Scientist: This site on a DUF47 family protein from Euryarchaeota is mostly helical and mixes acidic side chains with hydrophobic patches. How does a nanobody satisfy both?

Target: MRCTICMVTASAVLEFLGKLVPGYDYRSKMSRLNTDRSVREKLVRELRKSATNLKEVSDLAYRDGRREVVDHIKDVLKGIDLFTVEIEGAPFGQSPLLKTDNVSDDDIDHMIEFDRQLALSLEIITKTSELVYEHVLKGETSDIVMQVRKVKKELDLMKNTFSDRLDYFMKR

Starting nanobody: QVQLVESGGGLVQVGGSLRLSCVVSGSISNILAIGWYRQAPGKRREMVADILSLGVAMYAGSVKGRFTISRDNAKKTSYLQMNNVKPEDTGVYYCRLFGRRLYWGQGTQVTVSS

This is the structural model for those sequences.
Amino acid sequence: MRCTICMVTASAVLEFLGKLVPGYDYRSKMSRLNTDRSVREKLVRELRKSATNLKEVSDLAYRDGRREVVDHIKDVLKGIDLFTVEIEGAPFGQSPLLKTDNVSDDDIDHMIEFDRQLALSLEIITKTSELVYEHVLKGETSDIVMQVRKVKKELDLMKNTFSDRLDYFMKR
Amino acid sequence: QVQLVESGGGLVQVGGSLRLSCVVSGSISNILAIGWYRQAPGKRREMVADILSLGVAMYAGSVKGRFTISRDNAKKTSYLQMNNVKPEDTGVYYCRLFGRRLYWGQGTQVTVSS
């Protein structure tokens, strides 16, 4: 077995992904399908938690007459709903890369890089949504629109990355 | 055709500084990350640093605090600033681009002399 380049990804990256997705491993063929499933499930679970926080912010902003905040949050919430449906409906278990005995070191590194970008965007969305929620509870409402737009930007990046990831996993 | 061309390698004294550049040429749509890897004689290629499209950088523990990665999207260039270099930093440094496909540069030699 010779997987030096995929394993030369800094241990900090693998530790980061392993904390987010327990048992993260694309090297073992059996683990690849479980890893892909766990990444998708983590994305959906965390996005839904962020949506819950943002729904509460939207309700509070509506009561305070802050229509611009409500509108930006509704846009994000619609984006989350559509994206989580897309993730759950995406082909699973059909990827040649996940089933092959002959996966290259570069392929493994590339699969890791997709997941790292998704995980970092997810972390930004999660932390930003929690920050916005905490600020609203304290009555600190400046920046809310800017922070919600940051979430939308990260969500759009995640959608593009997931689409590219799916295409990559399905290549022969 | 996408090509990655590294430059800036050479001989540098221990404790010195060197700046590597990686220029991306050709048509490319979505760049996930640009990274720097190195390979010392008799060793496996290892990650040194990379930087995501969001500007988030990650470093190998052995170079953290000494090396800085950056990117200039207008010039389609990544830089690796190497400060306080050590003999262990000797090797061939490669640029790697993660997009829809993975691309490697040709490598540039860095030699740290005492």
């Amino acid at each position: 077995m010779r997987c030096t380049i995929c394993m030369v990804t800094a241990s900090a990256v693998l530790e980061f992904l392993g904390k987010l997705v327990p048992g993260y491993d694309y090297r073992s063929k059996m683990s690849r399908l479980n890893t892909d499933r766990s990444v998708r499930e983590k994305l959906v679970r965390e996005l839904r938690k962020s949506a819950t926080n943002l729904k509460e912010v939207s309700d509070l902003a509506y009561r305070d007459g802050r229509r611009e905040v409500v509108d930006h949050i509704k846009d994000v919430l619609k984006g989350i709903d559509l994206f989580t449906v897309e993730i759950e409906g995406a082909p699973f278990g059909q990827s040649p890369l996940l089933k092959t005995d002959n996966v290259s070191d570069d392929d493994i590194d590339h699969m890791i890089e997709f997941d790292r970008q998704l995980a970092l965007s997810l972390e930004i969305i999660t932390k930003t949504s929690e920050l916005v929620y905490e600020h609203v509870l304290k009555g600190e409402t400046s920046d809310i629109v800017m922070q919600v737009r940051k979430v939308k930007k990260e969500l759009d990046l995640m959608k593009n990355t997931f689409s590219d990831r799916l295409d990559y996993f399905m290549k022969r | 055709q996408v090509q990655l061309v590294e430059s800036g390698g050479g001989l540098v004294q221990v404790g010195g500084s060197l700046r590597l550049s990686c220029v991306v040429s050709g048509s490319i749509s979505n760049i996930l990350a640009i990274g720097w890897y190195r390979q010392a004689p008799g060793k496996r290629r290892e990650m040194v640093a990379d930087i995501l499209s969001l500007g988030v950088a990650m470093y190998a523990g052995s170079v953290k605090g000494r090396f800085t990665i950056s990117r200039d999207n207008a010039k389609k260039t990544s830089y690796l600033q190497m400060n306080n270099v050590k003999p262990e930093d000797t090797g061939v440094y490669y640029c790697r681009l993660f997009g829809r496909r993975l691309y490697w540069g040709q490598g540039t030699q860095v030699t740290v002399s005492s």

Colleague: Every structure and binding outcome here is a computer prediction, not a measurement. Residues are numbered sequentially along each chain, without an antibody scheme.

Scientist: Rate N30R: helps, hurts, or neutral? The binder's Asn30, in CDR1, hydrogen-bonds to target Asp164.

Colleague: It helps predicted binding. The pose shifts, and Arg30 forms a salt bridge with Asp164, hydrogen-bonds to target Thr161 and rests against Asn160, while binder Leu54 leaves target Leu157. Added reach and positive charge probably suit this polar patch. This becomes the template, the design that further edits build on.

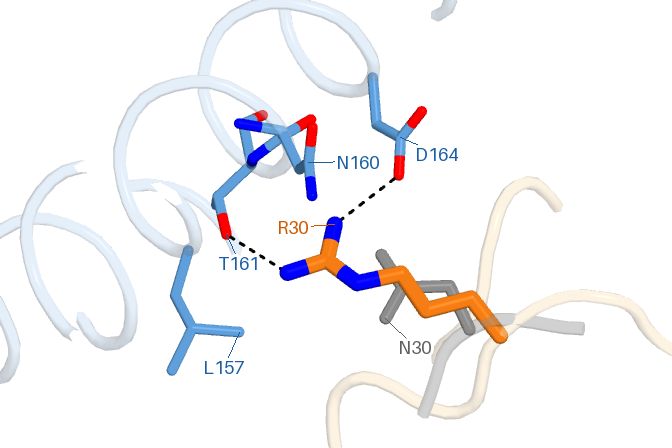
N30R near target Asn160, Thr161 and Asp164, with the old side chain gray, the new one orange and target residues blue. The close-ups each come from a single predicted structure, whose polar contacts are dashed; some don't hold up in repeat predictions, and the text doesn't count them.

Scientist: Is binding impaired by R30T/M58L? Arg30 has those new contacts, and Met58 in CDR2 lies against target Ala10 and Arg116.

Colleague: Yes, predicted binding is impaired, and no reliable pose emerges. Threonine cannot form a salt bridge and leucine branches where methionine flexes, but either edit could be responsible.

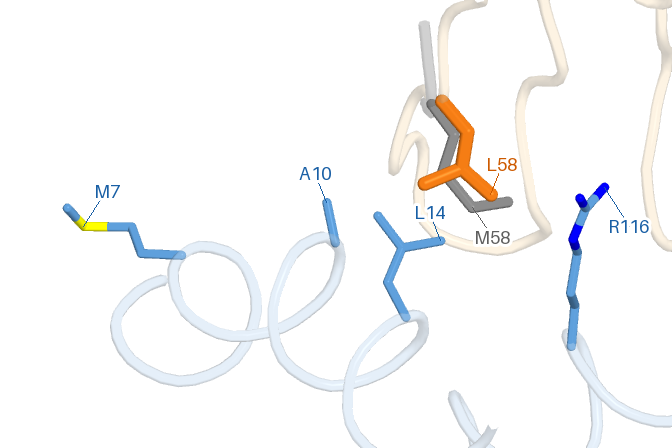
M58L near target Ala10 and Arg116.

Scientist: If M58E were the only difference from the template, would binding remain the same? It replaces that same methionine beside target Ala10 and Arg116.

Colleague: No, it is predicted to fall sharply, leaving the pose uncertain. Even with an arginine nearby, this spot seems to favor nonpolar packing over a carboxylate.

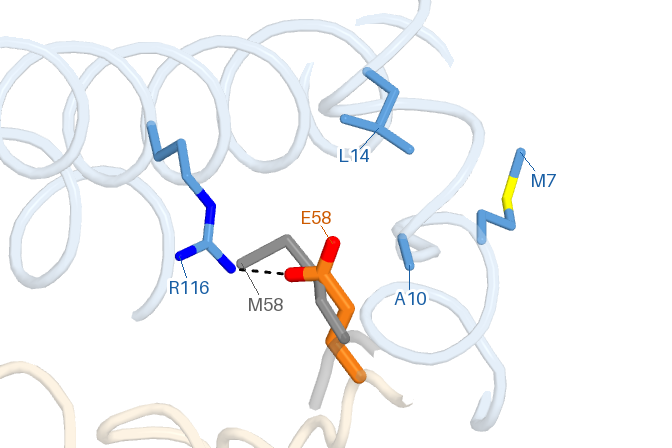
M58E near target Ala10 and Arg116.

Scientist: Is V56I tolerated without loss of affinity? Val56 in CDR2 only grazes target Leu120.

Colleague: No, predicted affinity drops. Ile56 brushes target Ile5 instead, and such faint contacts don't explain the loss.

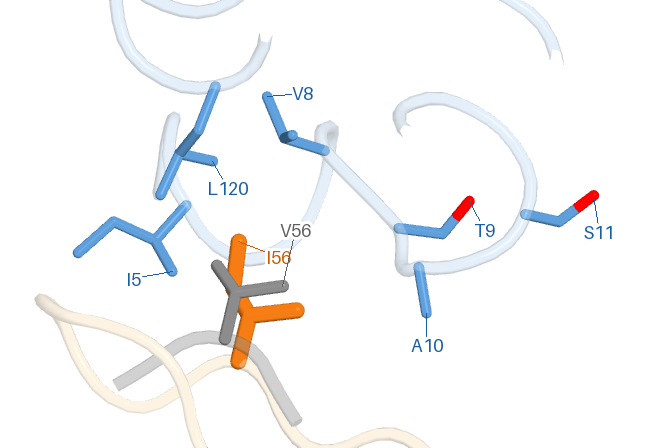
V56I near target Ile5 and Leu120.

Scientist: How would you rate R101Q? Arg101 in CDR3 makes scant contact with target His110.

Colleague: It hurts in the prediction. Gln101 skims target His110 and Lys171, and binder Tyr37 and Met47 even gain packing on target Val8 and Ala10. The contacts offer no clear cause, though losing a positive charge near an acidic surface may matter.

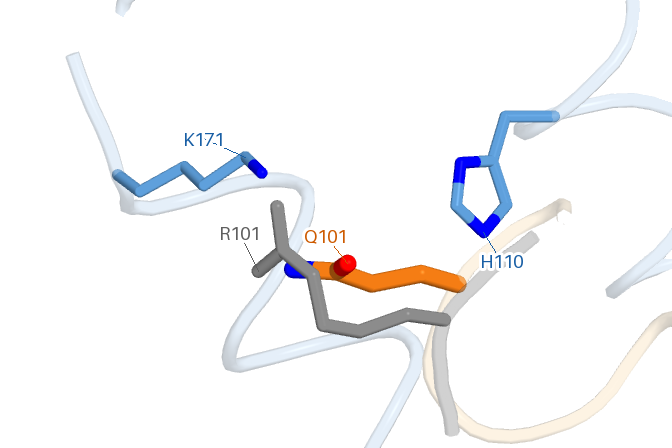
R101Q near target His110 and Lys171, with the old binder laid onto the new pose.

Scientist: Does R30G/R100K impair binding? Arg30 engages target Asn160, Thr161 and Asp164, while Arg100 in CDR3 forms salt bridges with Asp164 and Asp167.

Colleague: Yes, modelled binding weakens, with no dependable pose. Glycine removes the side chain and lysine offers fewer hydrogen-bond donors, but their effects can't be separated here.

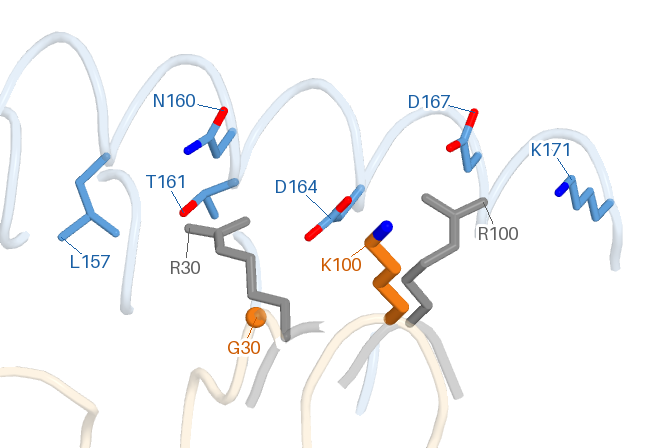
R30G/R100K near target Thr161, Asp164 and Asp167.

Scientist: Would binding stay the same with L32R/R100K? Leu32 in CDR1 sits against target Phe114 and Gln117, with a backbone hydrogen bond to the latter. Arg100 pairs with Asp164 and Asp167.

Colleague: No, it is predicted to increase greatly, and this becomes the template. In a shifted pose, Arg32 lies along target Gln117, forms a salt bridge with Asp164, and hydrogen-bonds to Thr161 and the Asn160 backbone. Lys100 touches Asp164 without either former salt bridge, and binder Leu54 gains contact with target Glu154 and Leu157. Arg32's polar network is a plausible cause, but the gain belongs to the pair.

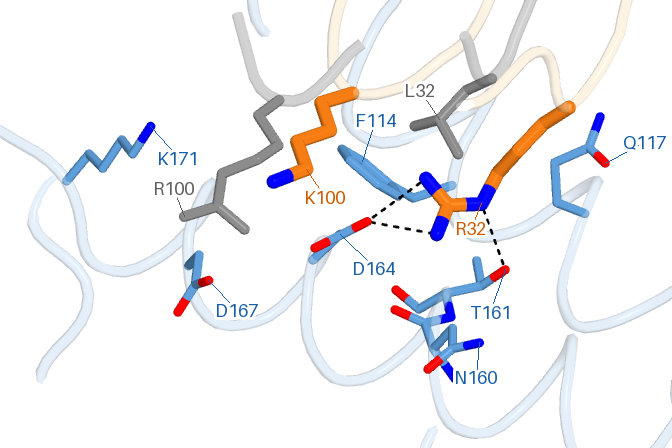
L32R/R100K near target Gln117, Asn160, Thr161 and Asp164.

Scientist: Is D50S tolerated? Asp50 in CDR2 forms a salt bridge with target Arg116 but sits near the like-charged Glu113.

Colleague: No, much of the predicted affinity is lost, and the pose is unresolved. The salt bridge probably outweighs the repulsion.

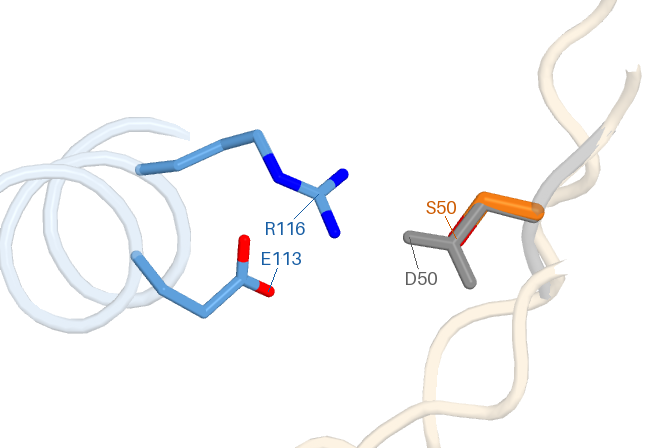
D50S near target Glu113 and Arg116, with the variant laid onto the earlier design's pose.

Scientist: Does F98I help, hurt or do neither? Phe98 in CDR3 nestles against target Glu113, Phe114 and Gln117.

Colleague: It hurts predicted binding badly, and no trustworthy pose results. Hydrophobicity alone seems insufficient, since branched isoleucine lacks the broad, flat ring.

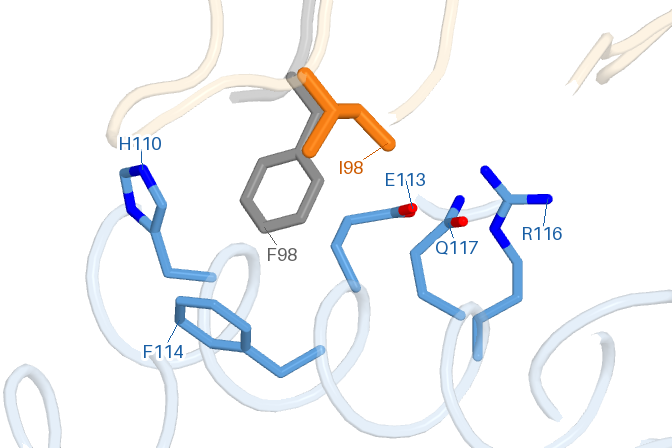
F98I near target Glu113, Phe114 and Gln117.

Scientist: Is binding impaired by L52I? Leu52 in CDR2 contacts target Leu120.

Colleague: No, it's roughly preserved in the prediction. Ile52 keeps that contact, which apparently accepts either isomer. The template retains leucine.

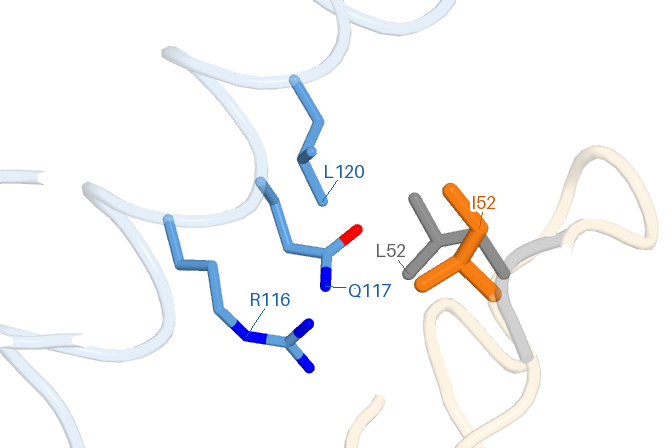
L52I near target Leu120.

Scientist: With L102R alone, would binding be unchanged? Leu102 in CDR3 lies against target Asp109 and His110, and its backbone hydrogen-bonds to His110.

Colleague: No, a steep decrease is expected, with no convincing pose. Despite the nearby aspartate, a long, charged side chain may disrupt the close fit that supports the backbone bond.

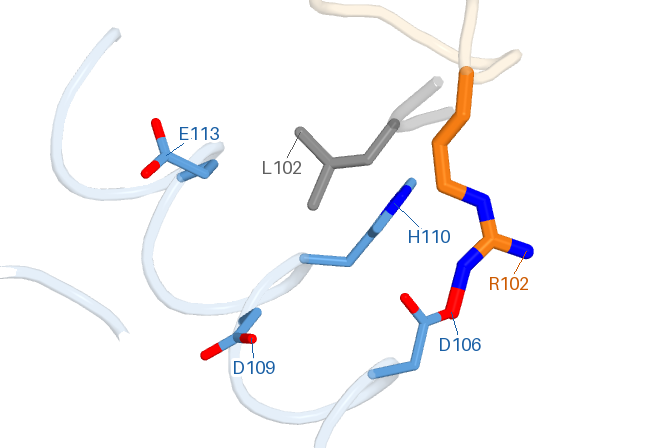
L102R near target Asp109 and His110.

Scientist: Is F98Y tolerated? It adds a hydroxyl to the ring facing target Glu113, Phe114 and Gln117.

Colleague: No, computed affinity falls heavily, and the pose is in doubt. The hydroxyl may lack room or be costly to bury.

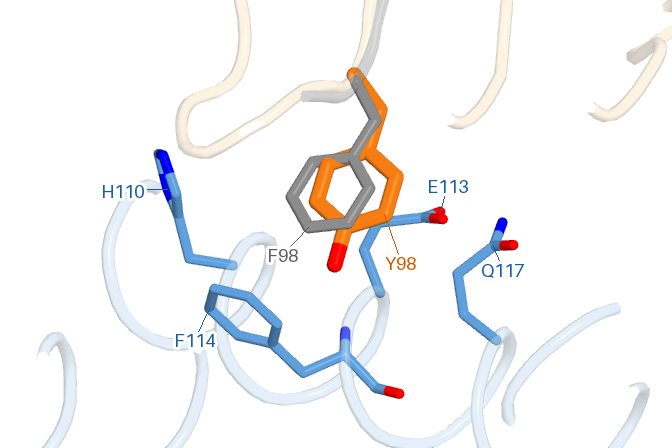
F98Y near target Glu113, Phe114 and Gln117.

Scientist: Rate L52H/F98R. Leu52 touches target Leu120, and Phe98 covers Glu113, Phe114 and Gln117.

Colleague: The pair hurts predicted binding severely. His52 keeps target Leu120, adds Leu157 and hydrogen-bonds to Glu154. Arg98 forms a salt bridge with Glu113 but loses Phe114. The pose shifts, bringing binder Val56 and Ala57 to target Cys6, while Arg30 loses its salt bridge and Arg32 its hydrogen bonds to Asn160 and Thr161. The new contacts apparently can't compensate, though neither edit can be singled out.

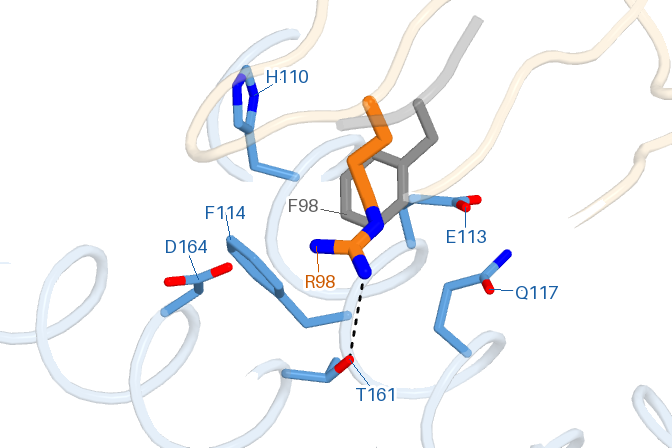
F98R near target Glu113, Phe114 and Gln117.

Scientist: Does F98H impair binding? It puts a different ring where Phe98 meets target Glu113, Phe114 and Gln117.

Colleague: Yes, greatly, according to the prediction. His98 touches the same residues, and binder Met58 gains target Leu120, so the contacts alone don't account for it. Taken with the other variants, this suggests a need for phenylalanine's shape and nonpolar character together.

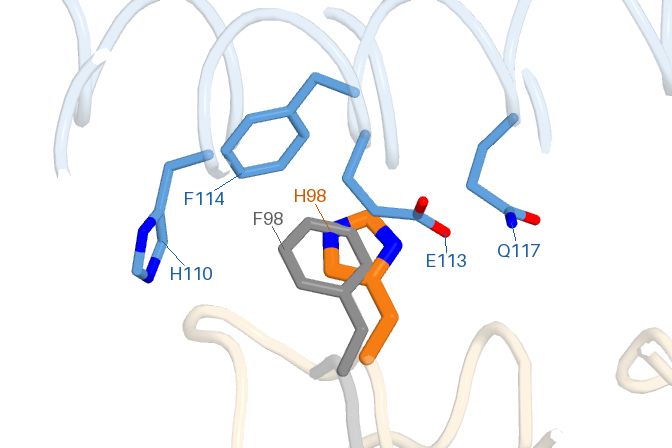
F98H near target Glu113, Phe114 and Gln117.

Scientist: If S53R were the only difference, would binding hold steady? Ser53 in CDR2 hardly reaches target Leu157.

Colleague: No, predicted binding increases, making this the template. Arg53 lies against target Leu120 and forms a salt bridge with Glu154, probably satisfying the nonpolar surface with its stem and the acid with its tip. Binder Tyr37 and Leu52 gain packing on target Val8 and Arg116. Arg32 trades its bond to the Asn160 backbone for one from its own backbone to Gln117, while Arg30 loses its salt bridge and Leu54 leaves Glu154.

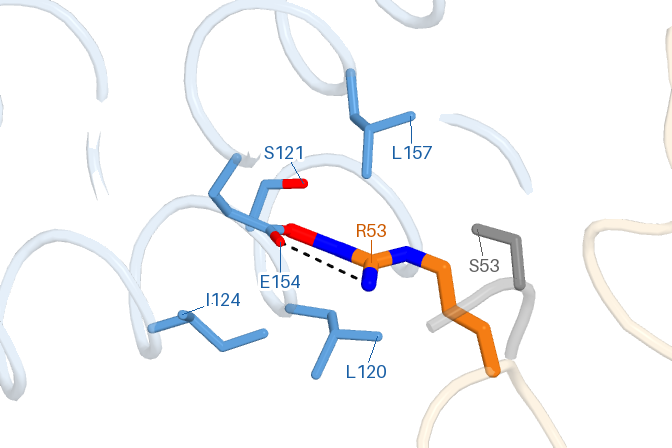
S53R near target Leu120, Glu154 and Leu157.

Scientist: Which design is best overall?

Colleague: The one carrying N30R/L32R/S53R/R100K. Its modelled interface is confident, and its predicted binding is far better than at the start.

Final nanobody: QVQLVESGGGLVQVGGSLRLSCVVSGSISRIRAIGWYRQAPGKRREMVADILRLGVAMYAGSVKGRFTISRDNAKKTSYLQMNNVKPEDTGVYYCRLFGKRLYWGQGTQVTVSS

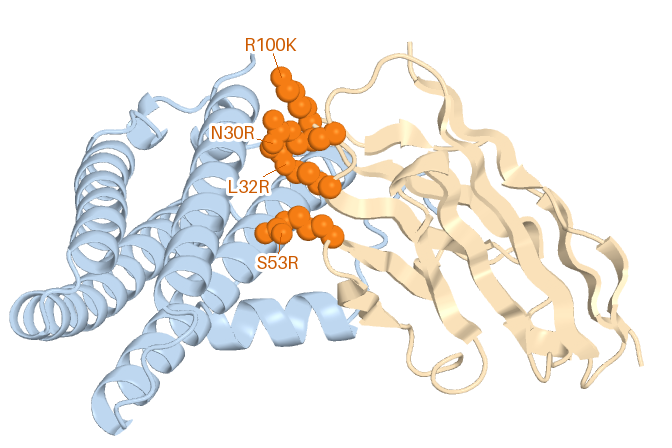
The final complex, with the target pale blue, the binder pale orange and side chains that differ from the start as orange spheres.

Scientist: So what does this target want from a binder?

Colleague: The predictions favor long, positive side chains reaching its acids: Arg53 toward target Glu154, and Arg32, introduced together with Lys100, toward Asp164. Arg30 helps when introduced, although it is no longer a main contact. Binder Asp50 supplies the opposite charge for target Arg116.

They also favor nonpolar packing: Phe98 against target Glu113, Phe114 and Gln117, Leu102 against Asp109 and His110, Met58 against Val13, Phe16 and Arg116, and leucine or isoleucine at position 52 against Leu120. They disfavor replacing Phe98, even with another ring, putting glutamate at 58 or arginine at 102, and removing the charge at 50. Even the lightly engaged Val56 and Arg101 fare better than their tested replacements. A nearby opposite charge is not, by itself, a reason to give up a nonpolar side chain that fits.